Engineer: The target is the toxin HicA from Coriobacteriia: MPLIYRSAVKLIRARGGVFTGHDREHDEFTMPWGDRVMVPRHRGDLSSGVEQDIRRKVQGTRREGG

The starting antibody Fv, numbered sequentially along each chain, is: VH: EVQLVESGGGLVQPGRSLRLSCTTSGFTSSTSVTSWFRQAPGKGLEWVGFIVSDGEYVTAEYAAFVKGRFTISRDDSRSIAYLQMTSLKPEDTAVYYCSRADPKEPYFKYWGQGTLVTVSS VL: DILMTQTPLSLSVTPGQPASISCKSSQSLLRSSGKSSLYWYLQKPGQSPQLLIYEASNRLSGVPERFSGSGSGTDFTLKIRRVEAEDVGVYYCMQSVQLPATFGQGTKVEIK

Predicted complex (target, then binder):
Amino acid sequence: MPLIYRSAVKLIRARGGVFTGHDREHDEFTMPWGDRVMVPRHRGDLSSGVEQDIRRKVQGTRREGG
Amino acid sequence: EVQLVESGGGLVQPGRSLRLSCTTSGFTSSTSVTSWFRQAPGKGLEWVGFIVSDGEYVTAEYAAFVKGRFTISRDDSRSIAYLQMTSLKPEDTAVYYCSRADPKEPYFKYWGQGTLVTVSS
Amino acid sequence: DILMTQTPLSLSVTPGQPASISCKSSQSLLRSSGKSSLYWYLQKPGQSPQLLIYEASNRLSGVPERFSGSGSGTDFTLKIRRVEAEDVGVYYCMQSVQLPATFGQGTKVEIK
């Protein structure tokens, strides 16, 4: 299922990520382990590449660990 | 200046409960991460859990060995975080530290002085 | 859980001489950003831990320049160029690339 902005933010917040700023096109979230996650600000589906990057970053490694 | 003070430690019998407090000052962000760590006498450091709030949602996660027995909560109006411990075991004997971080700063920078919990008959 | 292994566990150093502490992790500590989520702490006698190095190599403001961190992935080193009396205590590495955060066993540094 494609990921939209609100769902991406929900995944981030479920792992304790918090909003820490923005640039012109993205909102920045910081995970409790320090990783930065950039989420595009636009309506509609995130690209599969962006979605995959966000899902990887909320786990804290390139591969699921632990 | 950021300061953290743990309190509430003491001697308790196995199976009893105890609530630790972490009072903070000098933080202005509600999005700070508060972590609890512990150190058994003469041993190394061990992560217990954390709590973080973004002003709307509160998220807490715990180490497997204490999940179900310990609960972390916070009262932002008083700048206090709590570690509620139940069903205490002798292996829970340790100095308990709180640590707090603003997400925009290096994590785990600020630590309190610790409060000792002794679980013994 | 990621196992963190420190060597040596104890180190006696003549004042003014260098010291080197190794920390190895059982899994990579690289985050997606390319930074390693590795922290170095000093716990001086009777005190709480104090942060020295974050993200493997970044010295916290106020930490003397004689401390340096290096390494990436699974192998990390803390170096003290010229050990001083105030550097005695137990040094810990910690990872926070994933939960639970885990620490090495500690390296006790003493002056001889």

Analyst: All structures and outcomes here are computed predictions, not measurements.

Engineer: The first round makes VH T31->L in CDR-H1 and VH Y57->I in CDR-H2. What happens?

Analyst: The start has no reliable pose, so the old contacts are unknown. The predicted effect is positive, and this becomes the running best. I57 rests against target R13, while L31 grazes target V18. Isoleucine may suit the hydrocarbon stem of that arginine, but the edits share the credit.

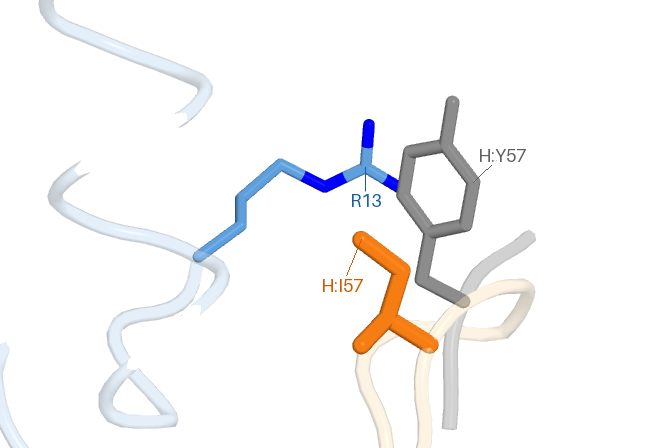
VH Y57->I beside target R13, with the old side chain gray, the new one orange and target residues blue. Only one of the repeated predictions is pictured each time, with dashes for its possible hydrogen bonds; the description keeps to bonds found in a majority of the models.

Engineer: What about VH I57->R with VL Q98->Y in CDR-L3?

Analyst: I57 lies against target R13, and Q98 against target T61. The predicted effect is negative, and the pose becomes uncertain. Two neighboring arginines could repel each other, though the tyrosine may also be responsible.

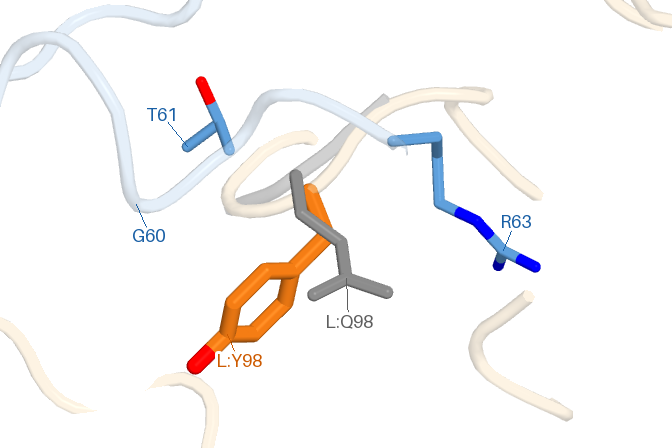
VL Q98->Y overlaid on the earlier pose, near target G60, T61 and R63.

Engineer: And VL R31->K, in CDR-L1?

Analyst: R31 hydrogen-bonds to the backbone of target W33 and lies along G34 and D35. The predicted effect is strongly negative, with no dependable pose left. Lysine keeps the charge, so arginine's reach and flat, hydrogen-bonding tip probably matter.

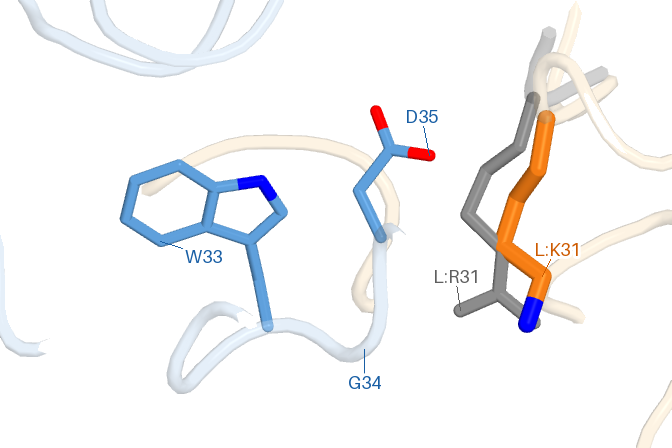
VL R31->K overlaid on the earlier pose, near target W33, G34 and D35.

Engineer: How does VH A101->F fare in CDR-H3?

Analyst: A101 has no consistent contact with the target. Here the predicted effect is positive, and the edit is kept. F101 meets target P32, and VH P106 gains contact with target R36. Aromatic rings stack well on proline, and this one likely fills space that alanine leaves empty.

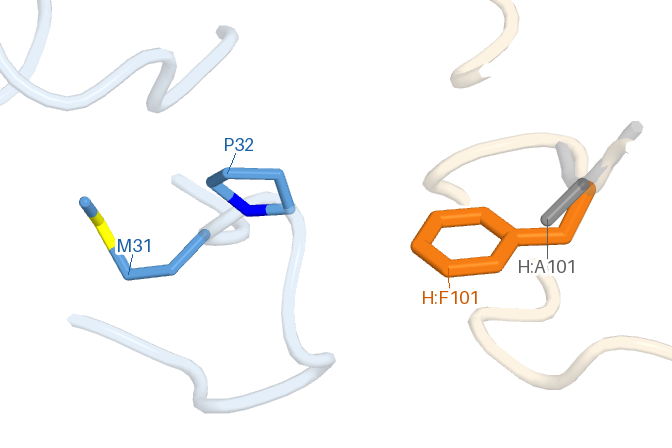
VH A101->F near target M31 and P32.

Engineer: Suppose VH F50->N in CDR-H2 comes with VL V97->L in CDR-L3.

Analyst: F50 also touches target P32, and V97's backbone hydrogen-bonds to target W33. The pair has a large negative predicted effect and cannot be placed reliably. Losing a ring against the proline is a plausible cause, though the edits can't be separated.

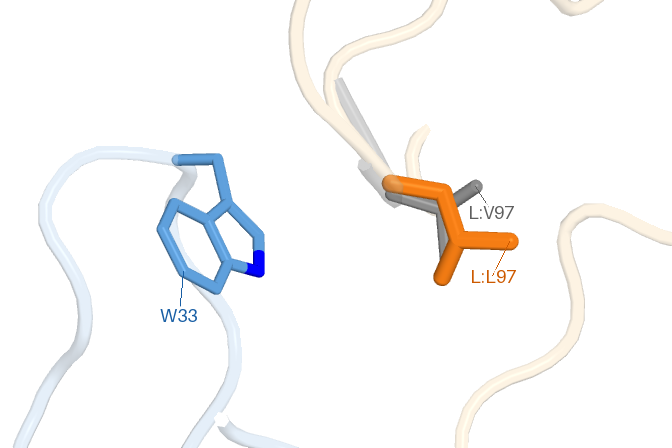
VL V97->L overlaid on the earlier pose, near target W33.

Engineer: What of VH T59->H in CDR-H2 with VL V97->Y?

Analyst: T59 hydrogen-bonds to the backbone of target R13 and touches R15 and G16; V97 has its backbone bond to W33. The predicted effect is positive, and both join the running best. Those two bonds go, but H59 stays against R15 and G16, and Y97 reaches target T61. VL R31 gains a salt bridge to target D35 while leaving G34, and VH E56 leaves target R13. The added contacts may outweigh the losses.

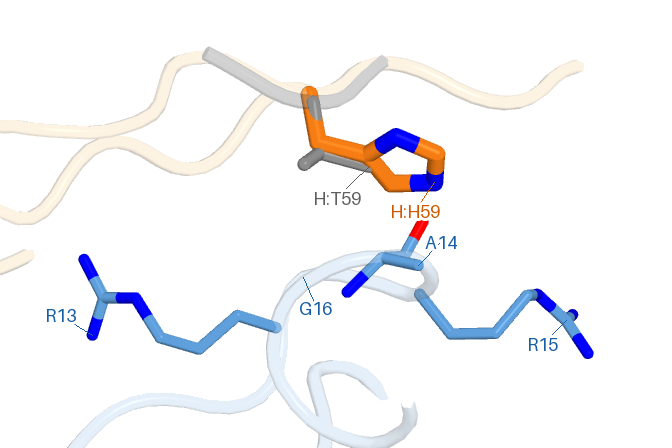
VH T59->H near target R13, A14, R15 and G16.

Engineer: Take VH S53->A in CDR-H2 and VL S96->M in CDR-L3.

Analyst: S53 has no regular target partner, while S96 hydrogen-bonds to the backbone of target W33. Together they have a positive predicted effect and are carried forward. M96 trades the bond for packing against W33, A53 remains out of contact, and VH V33 eases away from target P32. Flexible, nonpolar methionine plausibly suits tryptophan, though A53 could help indirectly.

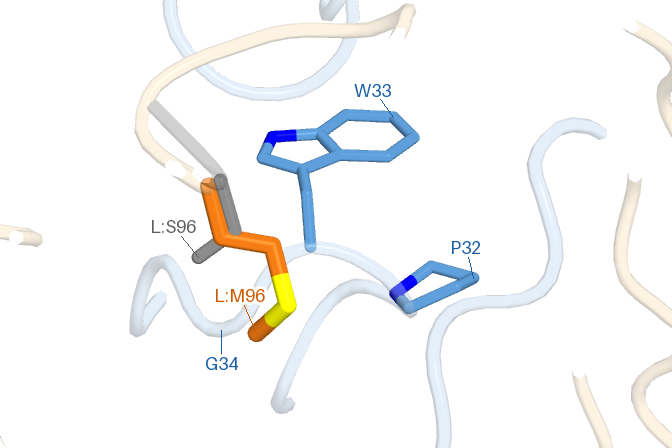
VL S96->M near target P32, W33 and G34.

Engineer: What comes of VH F50->Y with VH D54->E, both in CDR-H2?

Analyst: F50 sits on target P32; D54 forms a salt bridge with target R13 and touches V18. The predicted effect is sharply negative. Both nonpolar contacts survive, but the salt bridge disappears. Glutamate may be too long for that pairing, or the tyrosine's hydroxyl may fit poorly.

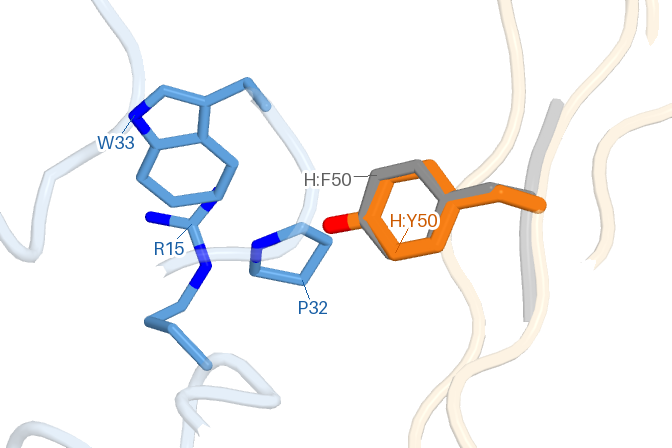
VH F50->Y near target R15, P32 and W33.

Engineer: And VL L99->R, in CDR-L3?

Analyst: L99 nestles against target W33 and T61. This has a strongly negative predicted effect. R99 touches W33 and G60, and VH F50 gains W33, but hydrogen bonds are lost from VH H59 to target A14, VH P103 to target R36, and VL R31 to target W33. A long, charged side chain here seems to shift the whole interface.

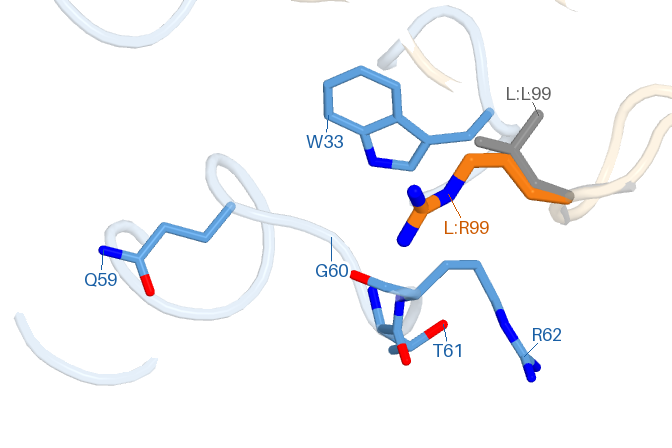
VL L99->R near target W33, Q59, G60, T61 and R62, with the old binder overlaid on the new pose.

Engineer: How about VH V33->K in CDR-H1 with VH K104->E in CDR-H3?

Analyst: V33 only brushes target P32. K104 lies on target T20, and its backbone bonds to target R36. The predicted effect is heavily negative, leaving no trustworthy pose. A charge beside the nonpolar proline could be costly, as could replacing lysine's long stem.

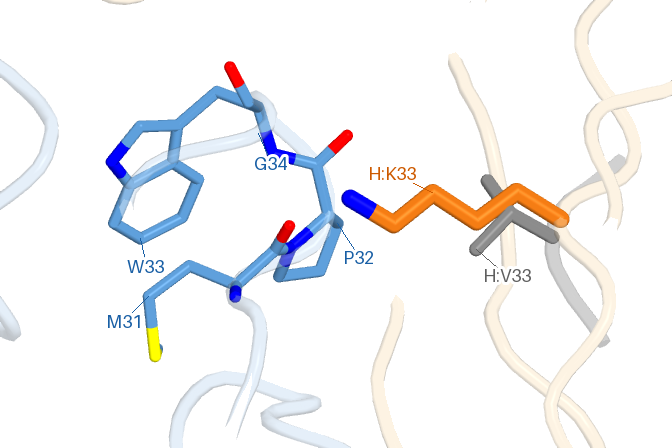
VH V33->K overlaid on the earlier pose, near target M31, P32, W33 and G34.

Engineer: What does VH I57->E do alongside VL S37->L in CDR-L1?

Analyst: I57 leans on target R13, and S37 skims target W33. The predicted effect is negative by a wide margin. E57 scarcely reaches R13, forming no salt bridge, and L37 still only skims W33. VH P103 gains a backbone bond to target T30, but VL R31 loses its bond to W33. Both charges at VH 57 have now fared badly, hinting that nonpolar packing matters, though each came with another edit.

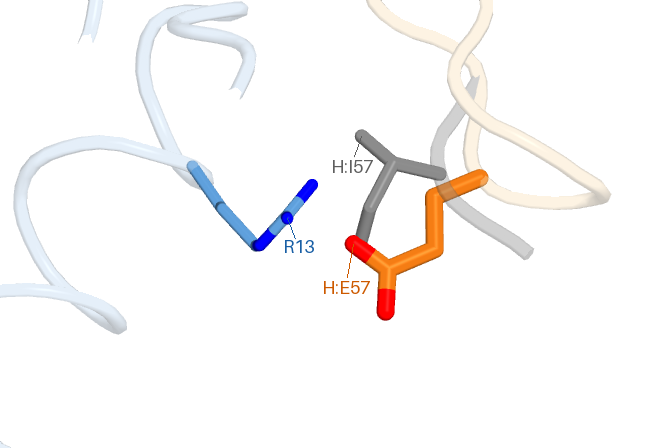
VH I57->E beside target R13.

Engineer: Now VH F50->Y with VH V52->S in CDR-H2?

Analyst: Both old residues touch target P32, and V52 also touches G16. The predicted effect is strongly negative. Y50 keeps P32 and hydrogen-bonds to the backbone of target R15. S52 touches G16 and bonds to its backbone but loses P32, which VH V33 now contacts. The new bonds may not repay the cost of burying hydroxyls and losing valine's packing.

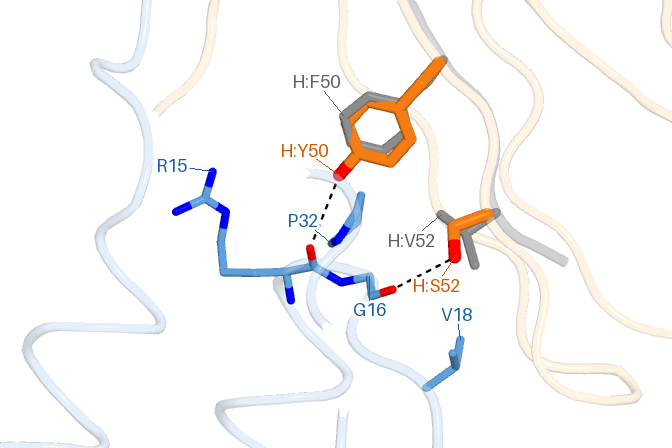
VH V52->S and VH F50->Y near target R15, G16, V18 and P32.

Engineer: What about VH H59->Y?

Analyst: In the running best, H59 bonds to the backbone of target A14 and touches R15 and G16. Its replacement has a negative predicted effect. Y59 contacts all three and hydrogen-bonds to R15, but the A14 bond goes and VH V52 loses target G16. The larger ring may push the loop off its seat.

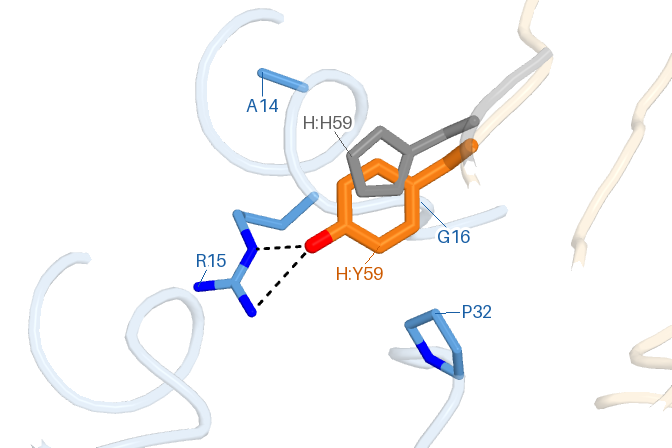
VH H59->Y near target A14, R15, G16 and P32.

Engineer: And VL M96->L?

Analyst: M96 rests on target W33. The predicted effect is about neutral, so methionine stays. Leucine also covers W33, although VL S32 loses its hydrogen bond to target K57. Either medium-sized nonpolar side chain seems to serve.

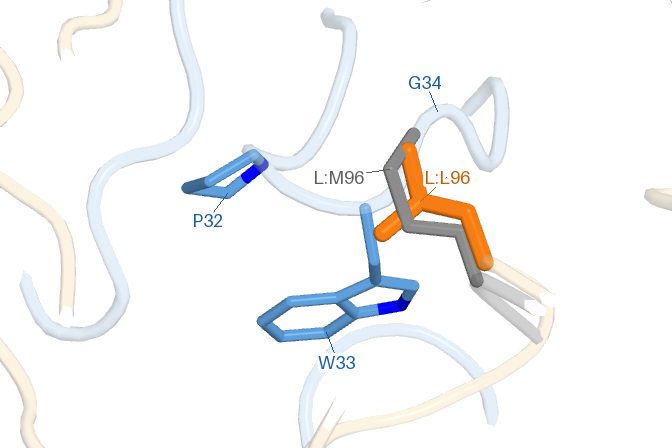
VL M96->L near target P32, W33 and G34.

Engineer: Consider VH D54->L with VL S32->I in CDR-L1.

Analyst: D54 pairs with target R13 and touches V18, while S32 bonds to target K57. A large negative effect is predicted, and the pose is no longer clear. Neither new side chain can make those polar bonds to the basic residues, which may explain it.

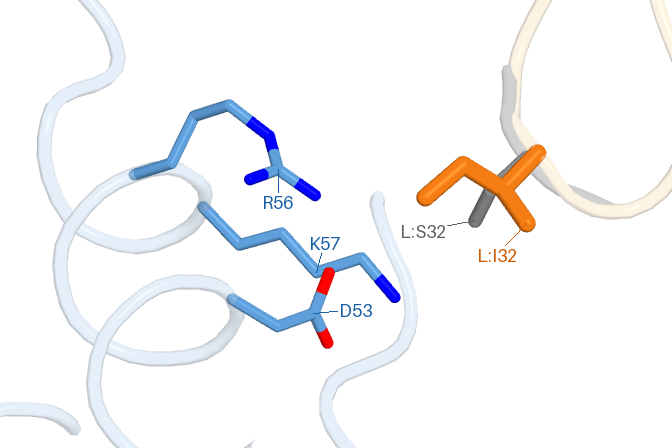
VL S32->I overlaid on the earlier pose, near target D53, R56 and K57.

Engineer: How does VL L99->S do?

Analyst: L99 contacts target W33 and T61. The predicted effect is severely negative, with no reliable placement. Small, polar serine fares badly just as long, charged arginine does, suggesting that the spot needs leucine's compact nonpolar bulk.

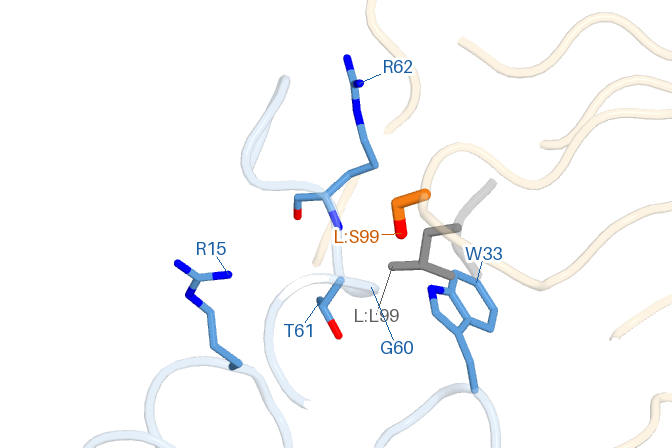
VL L99->S near target R15, W33, G60, T61 and R62.

Engineer: What about VL A101->P, in CDR-L3?

Analyst: A101 makes no lasting target contact. The predicted effect is positive, giving a new running best. Proline makes none either, so contacts don't explain the gain; it may stiffen the loop carrying VL M96 and L99.

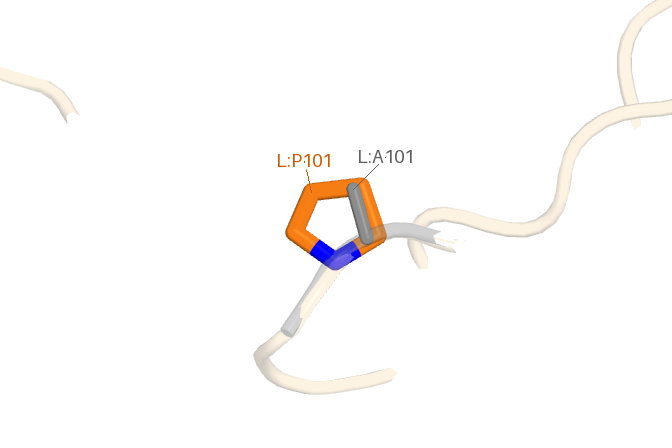
VL A101->P, with no target residue close enough to draw.

Engineer: And VH P103->G, in CDR-H3?

Analyst: P103 sits on target V18 and T30, with a backbone bond to R36. The predicted effect is strongly negative. Glycine keeps the bond but loses both packing contacts, and VH K104 leaves target T20, although VH V33 gains target P32. Proline probably supplies both surface and rigidity.

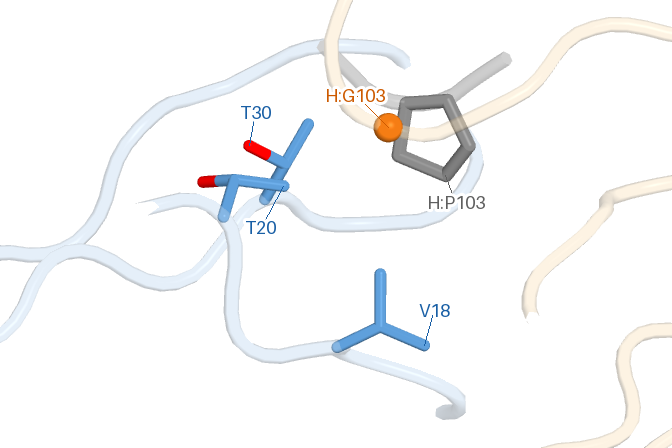
VH P103->G near target V18, T20 and T30.

Engineer: Which design is best overall?

Analyst: The one carrying VH T31->L, S53->A, Y57->I, T59->H and A101->F, with VL S96->M, V97->Y and A101->P. Its predicted improvement over the start is large, and its modelled interface is confident: VH: EVQLVESGGGLVQPGRSLRLSCTTSGFTSSLSVTSWFRQAPGKGLEWVGFIVADGEIVHAEYAAFVKGRFTISRDDSRSIAYLQMTSLKPEDTAVYYCSRFDPKEPYFKYWGQGTLVTVSS VL: DILMTQTPLSLSVTPGQPASISCKSSQSLLRSSGKSSLYWYLQKPGQSPQLLIYEASNRLSGVPERFSGSGSGTDFTLKIRRVEAEDVGVYYCMQMYQLPPTFGQGTKVEIK

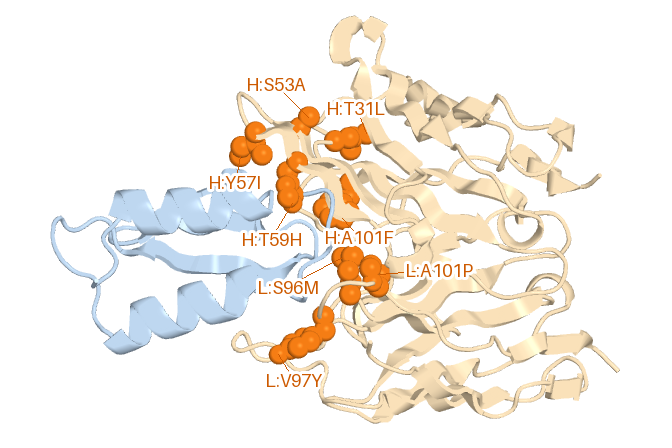
The final complex, with the target pale blue, the binder pale orange and side chains that differ from the start as orange spheres.

Engineer: So what does this target want from a binder?

Analyst: The predictions favor nonpolar cover for the target's P32 and W33 loop: rings at VH 50 and 101 and valine at VH 52 around the proline, with methionine or leucine at VL 96 and leucine at VL 99 against the tryptophan. They also favor proline at VH 103 on target V18 and T30, and proline at VL 101, outside the contact surface.

Around that core, they favor arginine at VL 31 for target D35 and the W33 backbone, histidine at VH 59 along target A14 to G16, and, less certainly, isoleucine at VH 57 on target R13. The final model also pairs VH E61 with target R15 and VL S32 with target K57, and the backbones of VH P103 and K104 bond to target R36. VH D54 ends up touching only target V18, so its salt bridge looks less dependable.

The predictions argue against polar or charged replacements in the nonpolar core, glycine at VH 103, tyrosine at VH 59, and even lysine for VL R31. Extra hydrogen bonds do not appear to make up for disturbed packing.